The target is a DUF2513 domain-containing protein from Adhaeribacter, possibly a single domain of it.

Target sequence: MTVKKLKLNDSNLDQLVDYLIRAGKFDYEKHGADMTILVQDNLLLTDMTAHLNILILKNEAGFILADVISGGGEDGLLDFSGLVDKDYAGITARLLYDYAQLYELVIEPVKAE

Starting minibinder: MSPEEKRRFRRFIEEYAEILVDGLLEQEPLPDEEDDFDRFVDRISDESVTVEEIVRTYRKLLRRLFPPDDPRSERRRRLRQ

All structures and effects here come from comparing computer predictions, and none is measured.

## Round 1: Gln27 and Arg78

Binder Gln27, in helix 1, lies against target Gly32 and Met35 and hydrogen-bonds to the Met35 backbone, while Arg78 has no steady contact. What do Q27I and R78H do?

Result: Predicted affinity rises sharply, and both mutations are kept. Ile27 rests on target Lys30, Met35 and Ile37, and His78 stays free. Nonpolar packing probably outweighs the lost hydrogen bond, though neither mutation is tested alone.

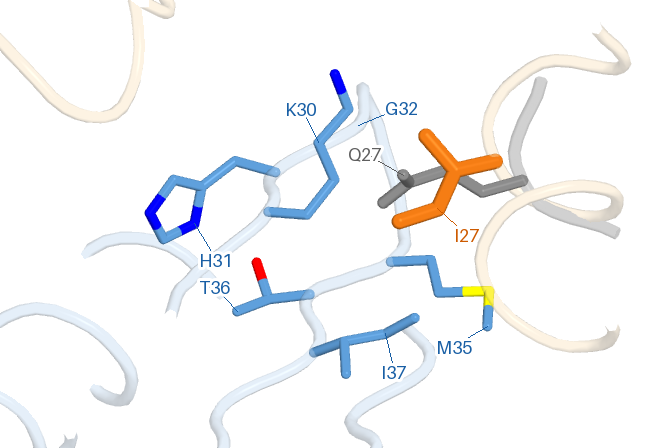
Q27I beside target Lys30, Met35 and Ile37, with the old side chain gray, the new one orange and target residues blue. Here and below, any dashes link polar atoms that lie close in one sampled model; the text goes by what most predictions agree on, which may be fewer bonds.

## Round 2: Phe9 and Arg72

Binder Phe9, in helix 1, touches target Leu77 and Phe80. Arg72, in the C-terminal loop, meets target His31 and hydrogen-bonds to the Gly32 backbone. How do F9L and R72F fare?

Result: The variant is a poorer predicted binder. Leu9 only grazes target Leu45, and Phe72 finds no steady partner. Shorter reach at 9 or the lost hydrogen bond could be responsible.

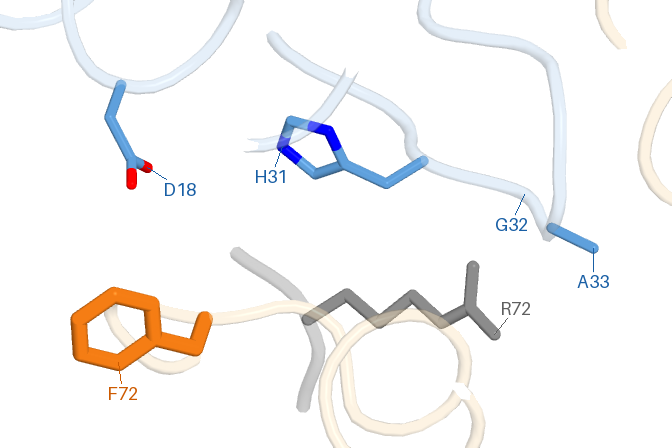
R72F near target His31 and Gly32.

## Round 3: Ile27, Leu65 and Arg72

Binder Ile27 covers target Lys30, Met35 and Ile37, Leu65 brushes Lys30, and Arg72 holds His31 and Gly32. What follows from I27T, L65I and R72D?

Result: Predicted affinity falls steeply. Thr27 keeps only Met35, Asp72 keeps only His31, and Ile65 still brushes Lys30. Smaller, more polar threonine probably covers the patch poorly, and the charge reversal may add to the cost.

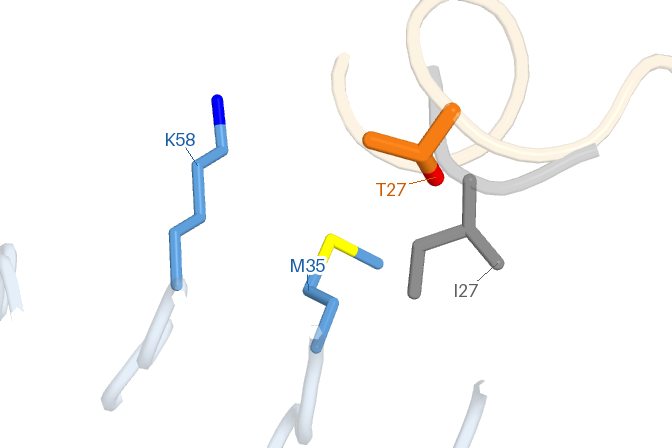
I27T, superposed, near target Met35 and Lys58.

## Round 4: Glu52, Arg63 and Phe66

In binder helix 3, Glu52 touches target Leu45 and Arg63 skims Tyr28. Just beyond, Phe66 spans target Tyr28, Glu29, Lys30, Ile37 and Val39. What happens with E52R, R63M and F66R?

Result: These mutations are expected to hurt greatly. The binder shifts, and none of the new residues holds a steady contact. A charge at 66 plausibly suits that partly nonpolar surface badly.

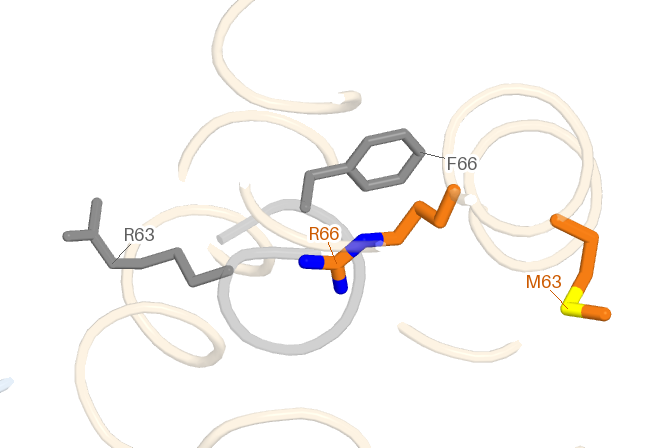
F66R and R63M, superposed, with no target residue near enough to draw.

## Round 5: Tyr16 and Leu65

Binder Tyr16, in helix 1, lies along target Leu52, Asn53 and Ile54, hydrogen-bonding to the backbone of the latter two. Leu65 hardly reaches target Lys30. Do Y16R and L65M matter?

Result: Predicted affinity is about unchanged, so neither is kept. Arg16 touches target Met1, Leu52 and Ile54 and bonds to the Ser70 backbone, while Met65 remains peripheral. Arginine's long chain and polar tip may substitute for tyrosine's ring and hydroxyl.

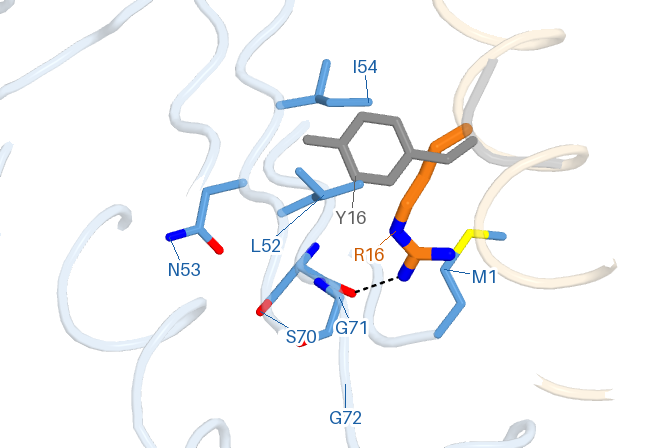
Y16R among target Met1, Leu52, Ile54 and Ser70.

## Round 6: Tyr16, Glu52 and Arg72

Binder Tyr16 lines the target's Leu52 strand, Glu52 meets Leu45, and Arg72 meets His31 and Gly32. What about Y16P, E52D and R72H?

Result: Predicted affinity is lower. Pro16 touches target Met1 and Leu52 without hydrogen bonds, Asp52 scarcely reaches Leu45, and His72 loses Gly32. Proline may also strain helix 1, having no backbone hydrogen to donate.

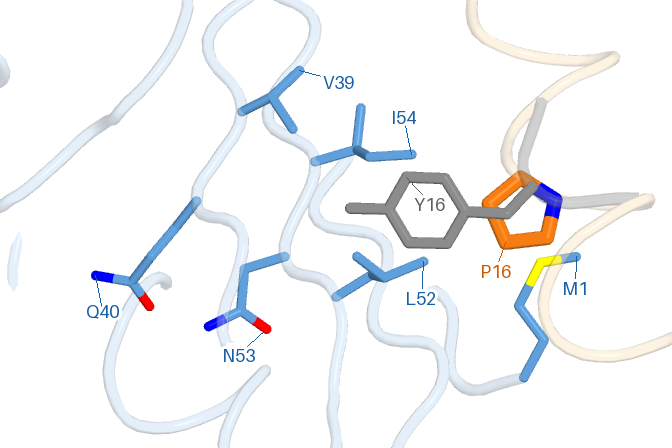
Y16P near target Met1, Leu52 and Ile54.

## Round 7: Tyr16, Leu62 and Ser73

Besides Tyr16 on the target's Leu52 strand, the binder has Leu62 against target Tyr28 and loop residue Ser73 against Glu29. How do Y16H, L62M and S73P compare?

Result: This is a better predicted binder, and all three carry forward. His16 contacts target Met1, Leu52 and Ile54, Met62 retains Tyr28, and Pro73 settles on His31, Gly32 and Ala33. Binder Arg72 gains a salt bridge to target Asp18. Proline may steady the loop, but the credit cannot be divided.

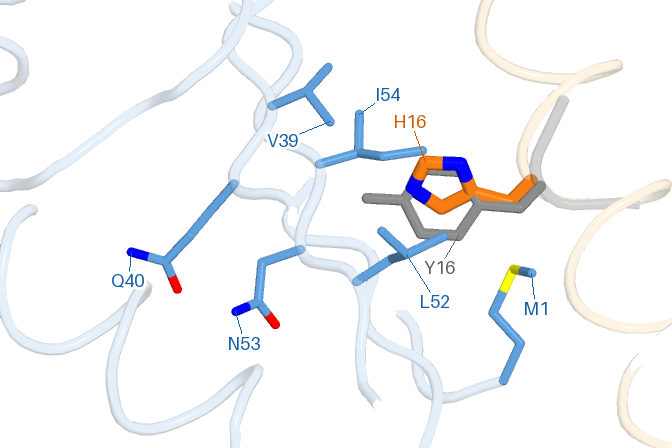
Y16H near target Met1, Leu52 and Ile54.

## Round 8: Arg59 and Phe66

Binder Arg59, in helix 3, forms a salt bridge with target Asp41 and a hydrogen bond to the Leu43 backbone. Phe66 covers the patch around target Tyr28. What do R59P and F66L bring?

Result: Predicted affinity drops heavily, and the binder cannot be placed reliably. Proline cannot make arginine's bonds and may distort the helix, so Leu66 need not be the cause.

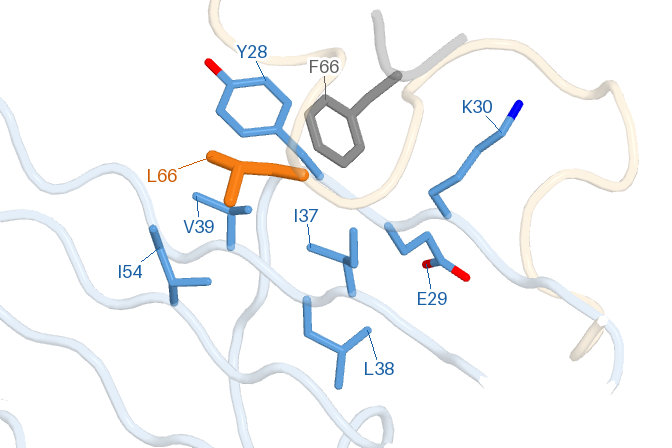
F66L, superposed, near target Tyr28, Ile37 and Val39.

## Round 9: Glu26, Leu65 and Arg76

Binder Glu26, in helix 1, touches target Met35 and pairs with Lys58. Leu65 grazes target Lys30, and Arg76 has no steady partner in this model. What is the effect of E26S, L65V and R76K?

Result: They are expected to hurt. Ser26 keeps Met35 but loses the salt bridge, the likeliest cause, since Val65 and Lys76 engage as little as their predecessors.

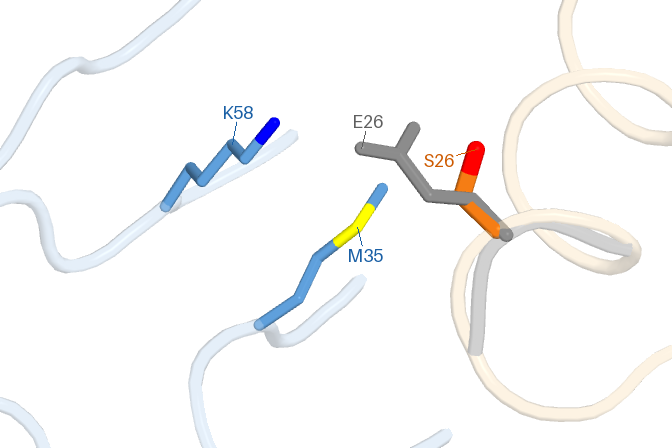
E26S beside target Met35 and Lys58.

## Round 10: Glu5 and Arg77

Binder Glu5 skims target Gly76 and Leu77, and binder Arg77 pairs with target Asp34. What comes of reversing both charges with E5K and R77E?

Result: Predicted affinity holds level, and neither is adopted. Lys5 grazes target Asp79, and Glu77 grazes Asn12 and Asp14. The lost salt bridge may be too exposed to contribute much.

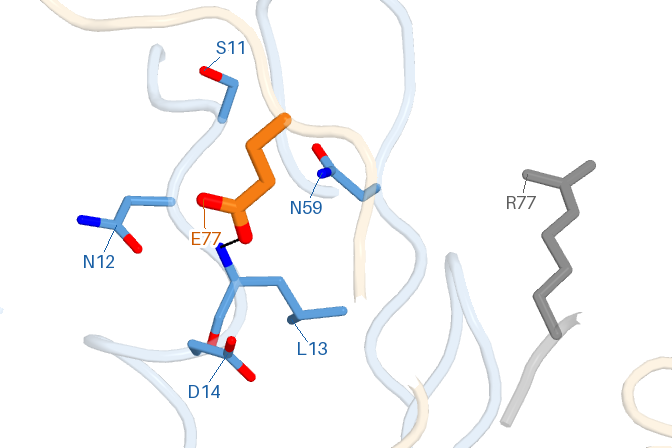
R77E, superposed, near target Asn12 and Asp14.

## Round 11: Glu5, Gly23 and Phe66

In binder helix 1, Glu5 is marginal and Gly23 hardly touches target Met35 and Ile37. Phe66 sits on the target's Tyr28 patch. How do E5Q, G23A and F66M perform?

Result: The variant is an equally good predicted binder and is not retained. Gln5 reaches target Leu77, Ala23 meets Ile37 and Ile56, and Met66 preserves phenylalanine's contacts. A flexible nonpolar chain can apparently replace that ring.

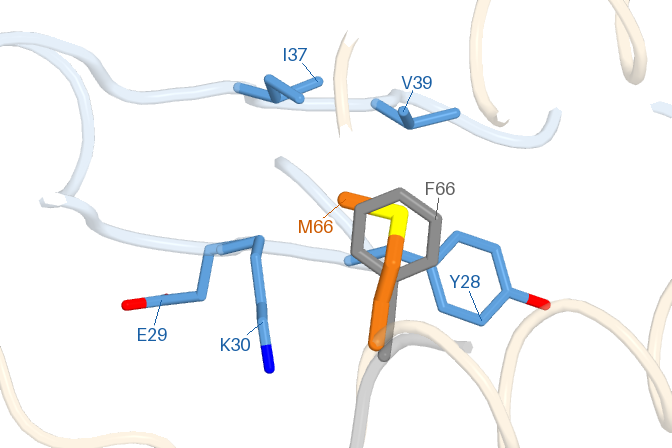
F66M against target Tyr28, Glu29, Lys30, Ile37 and Val39.

## Round 12: Phe12 and Glu15

In binder helix 1, Phe12 rests on target Met1, Leu52 and Gly71, while Glu15 brushes Met1. What changes with F12W and E15N?

Result: Predicted affinity barely moves, so Phe12 and Glu15 stay. Trp12 spreads over target Leu43, Ala50, His51, Leu52 and Gly71, and Asn15 remains marginal. Binder Ile13 loses Leu43, perhaps offsetting the larger ring's gains.

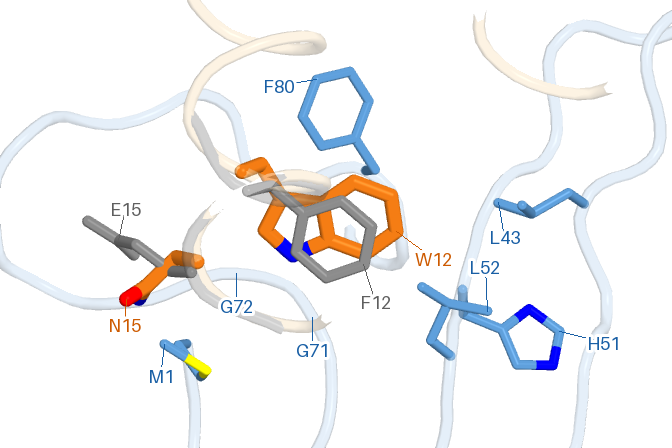
F12W and E15N near target Met1, Leu43, His51 and Leu52.

## Round 13: Tyr58 and Asp70

Binder Tyr58, in helix 3, contacts target Leu43 and Leu52. Loop residue Asp70 pairs with target Lys30 and bonds to the His31 backbone. Where do Y58F and D70E lead?

Result: Predicted affinity is higher, and both join the best design so far. Phe58 keeps both leucines, Glu70 keeps the salt bridge, and binder Phe12 gains target Leu43 and Gly72. Removing a hydroxyl beside leucines may ease burial, although the contacts do not settle the cause.

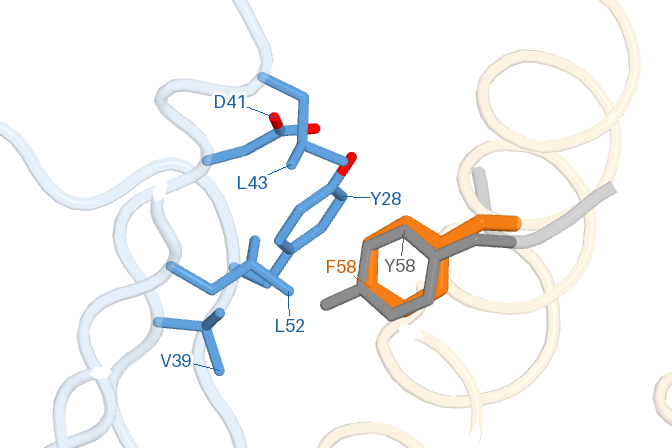
Y58F beside target Leu43 and Leu52.

## Round 14: Phe9 and Phe58

Binder Phe9 now meets target Leu45, Leu78 and Phe80, and Phe58 meets Leu43 and Leu52. What do F9L and F58K do?

Result: The variant is a much poorer predicted binder. It shifts position, and neither new residue keeps a steady contact. Burying lysine among leucines is probably costly, and Leu9 may contribute too.

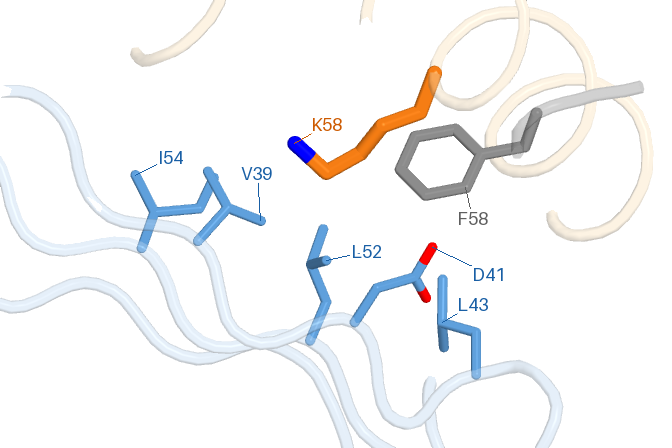
F58K near target Asp41, Leu43 and Leu52.

## Round 15: Ile19 and Phe66

Binder Ile19, in helix 1, touches target Met1 and Ile69, while Phe66 occupies the Tyr28 patch. How do I19F and F66H turn out?

Result: Predicted affinity is far lower, and the binder moves. Phe19 keeps the same partners, but His66 only skims target Glu29 and Lys30. A polar ring may suit Ile37 and Val39 poorly, or bulk at 19 may displace the helix.

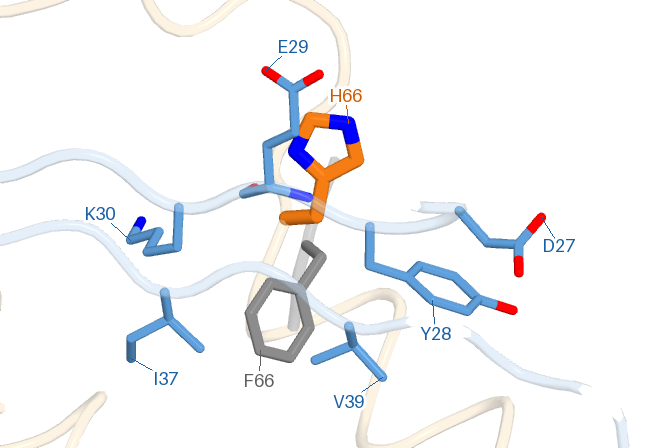
F66H near target Tyr28, Glu29, Lys30 and Ile37.

## Round 16: Glu52 and Phe58

Binder Glu52 now just grazes target Leu45, while Phe58 lies on Leu43 and Leu52. What happens with E52S and F58L?

Result: The pair is expected to hurt badly, and no reliable placement emerges. Since Glu52 is peripheral, losing the ring at 58 seems the likelier cause, suggesting that nonpolar character alone is insufficient there.

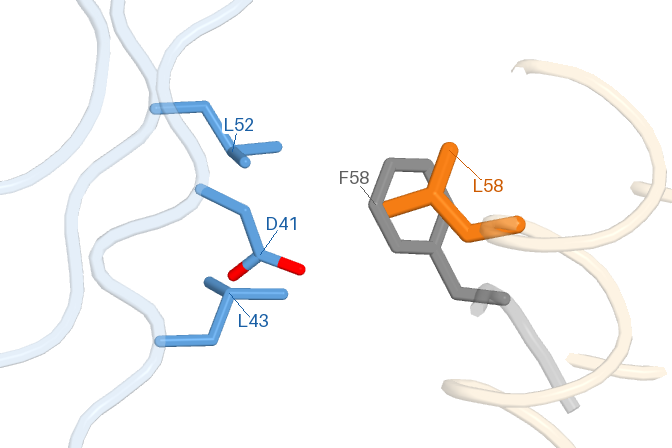
F58L, superposed, near target Asp41, Leu43 and Leu52.

## Round 17: Val51 and Arg75

Binder Val51, in helix 3, touches target Leu45. Loop residue Arg75 lies on target Leu13, pairs with Asp14, and hydrogen-bonds to Thr36 and the Gly32 and Met35 backbones. What follows from V51Y and R75F?

Result: Predicted affinity falls a long way. The binder shifts, leaving both new rings without steady partners. Phenylalanine cannot reproduce arginine's polar network, a likely cause, though Tyr51 may also fit poorly.

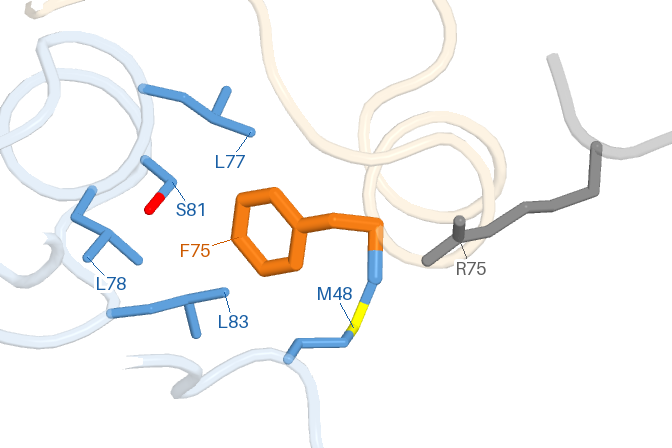
R75F, superposed, near target Met48, Leu77 and Leu78.

## Round 18: Phe66, Glu70 and Arg76

Binder Phe66 covers the target's Tyr28 patch, Glu70 pairs with Lys30, and Arg76 here engages Ala33 and Asp34. How do F66A, E70D and R76Y fare?

Result: Predicted affinity is much the same, and none is kept. Ala66 nearly loses touch, Asp70 retains the salt bridge, and Tyr76 hydrogen-bonds to target Asp14 while contacting Val17 and His31. Either tyrosine compensates, or Phe66 matters less than its contacts suggest.

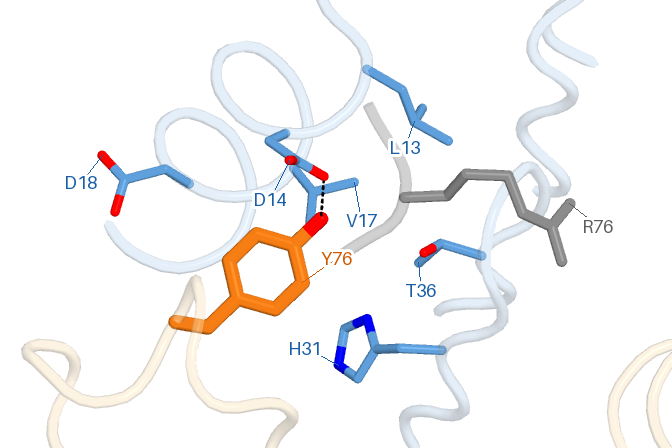
R76Y, superposed, near target Asp14, Val17 and His31.

## Round 19: Met1, Gly23 and Glu70

Binder Met1 touches target Phe80, Gly23 skims Met35 and Ile37, and Glu70 pairs with Lys30. What do M1F, G23I and E70W bring?

Result: They are expected to hurt severely, and the model finds no dependable arrangement. Isoleucine may crowd a space that accepted alanine, and tryptophan cannot form the salt bridge.

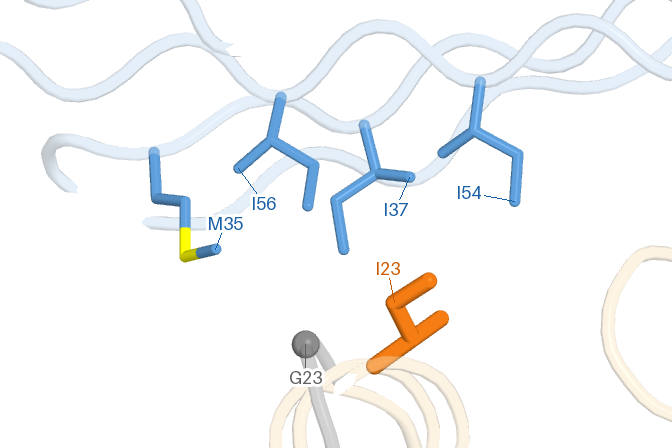
G23I near target Met35, Ile37, Ile54 and Ile56.

## What this target wants

The best design comes from round 13 and carries Y16H, Q27I, Y58F, L62M, D70E, S73P and R78H. Its predicted affinity is far higher than the starting design's, and its interface is modelled with confidence.

Final sequence: MSPEEKRRFRRFIEEHAEILVDGLLEIEPLPDEEDDFDRFVDRISDESVTVEEIVRTFRKLMRRLFPPDEPRPERRRHLRQ

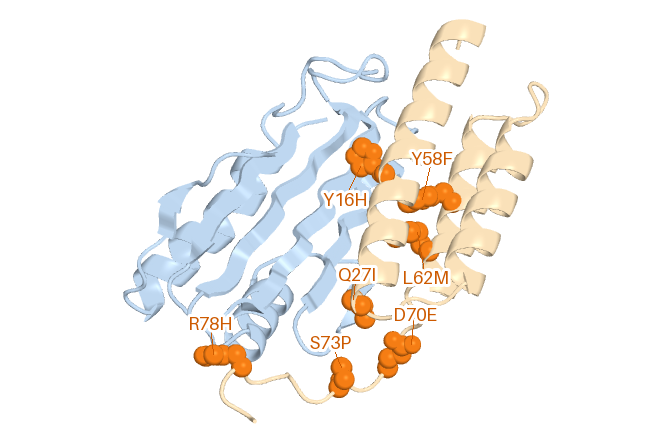
The final complex, with the target pale blue, the binder pale orange and mutated side chains as orange spheres.

The predictions favor aromatic rings at binder positions 9, 12 and 58, over the target surface formed by Leu43, Leu45, Leu52 and Leu78. They also favor isoleucine at 27 against target Met35 and Ile37, and a loop with Pro73 on target His31 and Gly32. Position 16 accepts histidine, tyrosine or arginine. Position 66 accepts phenylalanine or methionine, and even alanine alongside other loop changes.

Around this packing, the favored design matches charges: binder Glu26 with target Lys58, Arg59 with Asp41, an acid at 70 with Lys30, and Arg72 and Arg75 with the Asp14 and Asp18 region.

The predictions argue against breaking those pairs, putting proline within the helices, shrinking the rings at 9 or 58, adding bulk beyond alanine at 23, or placing polar side chains at 27 or 66. Because mutations always come in groups, each preference remains an inference.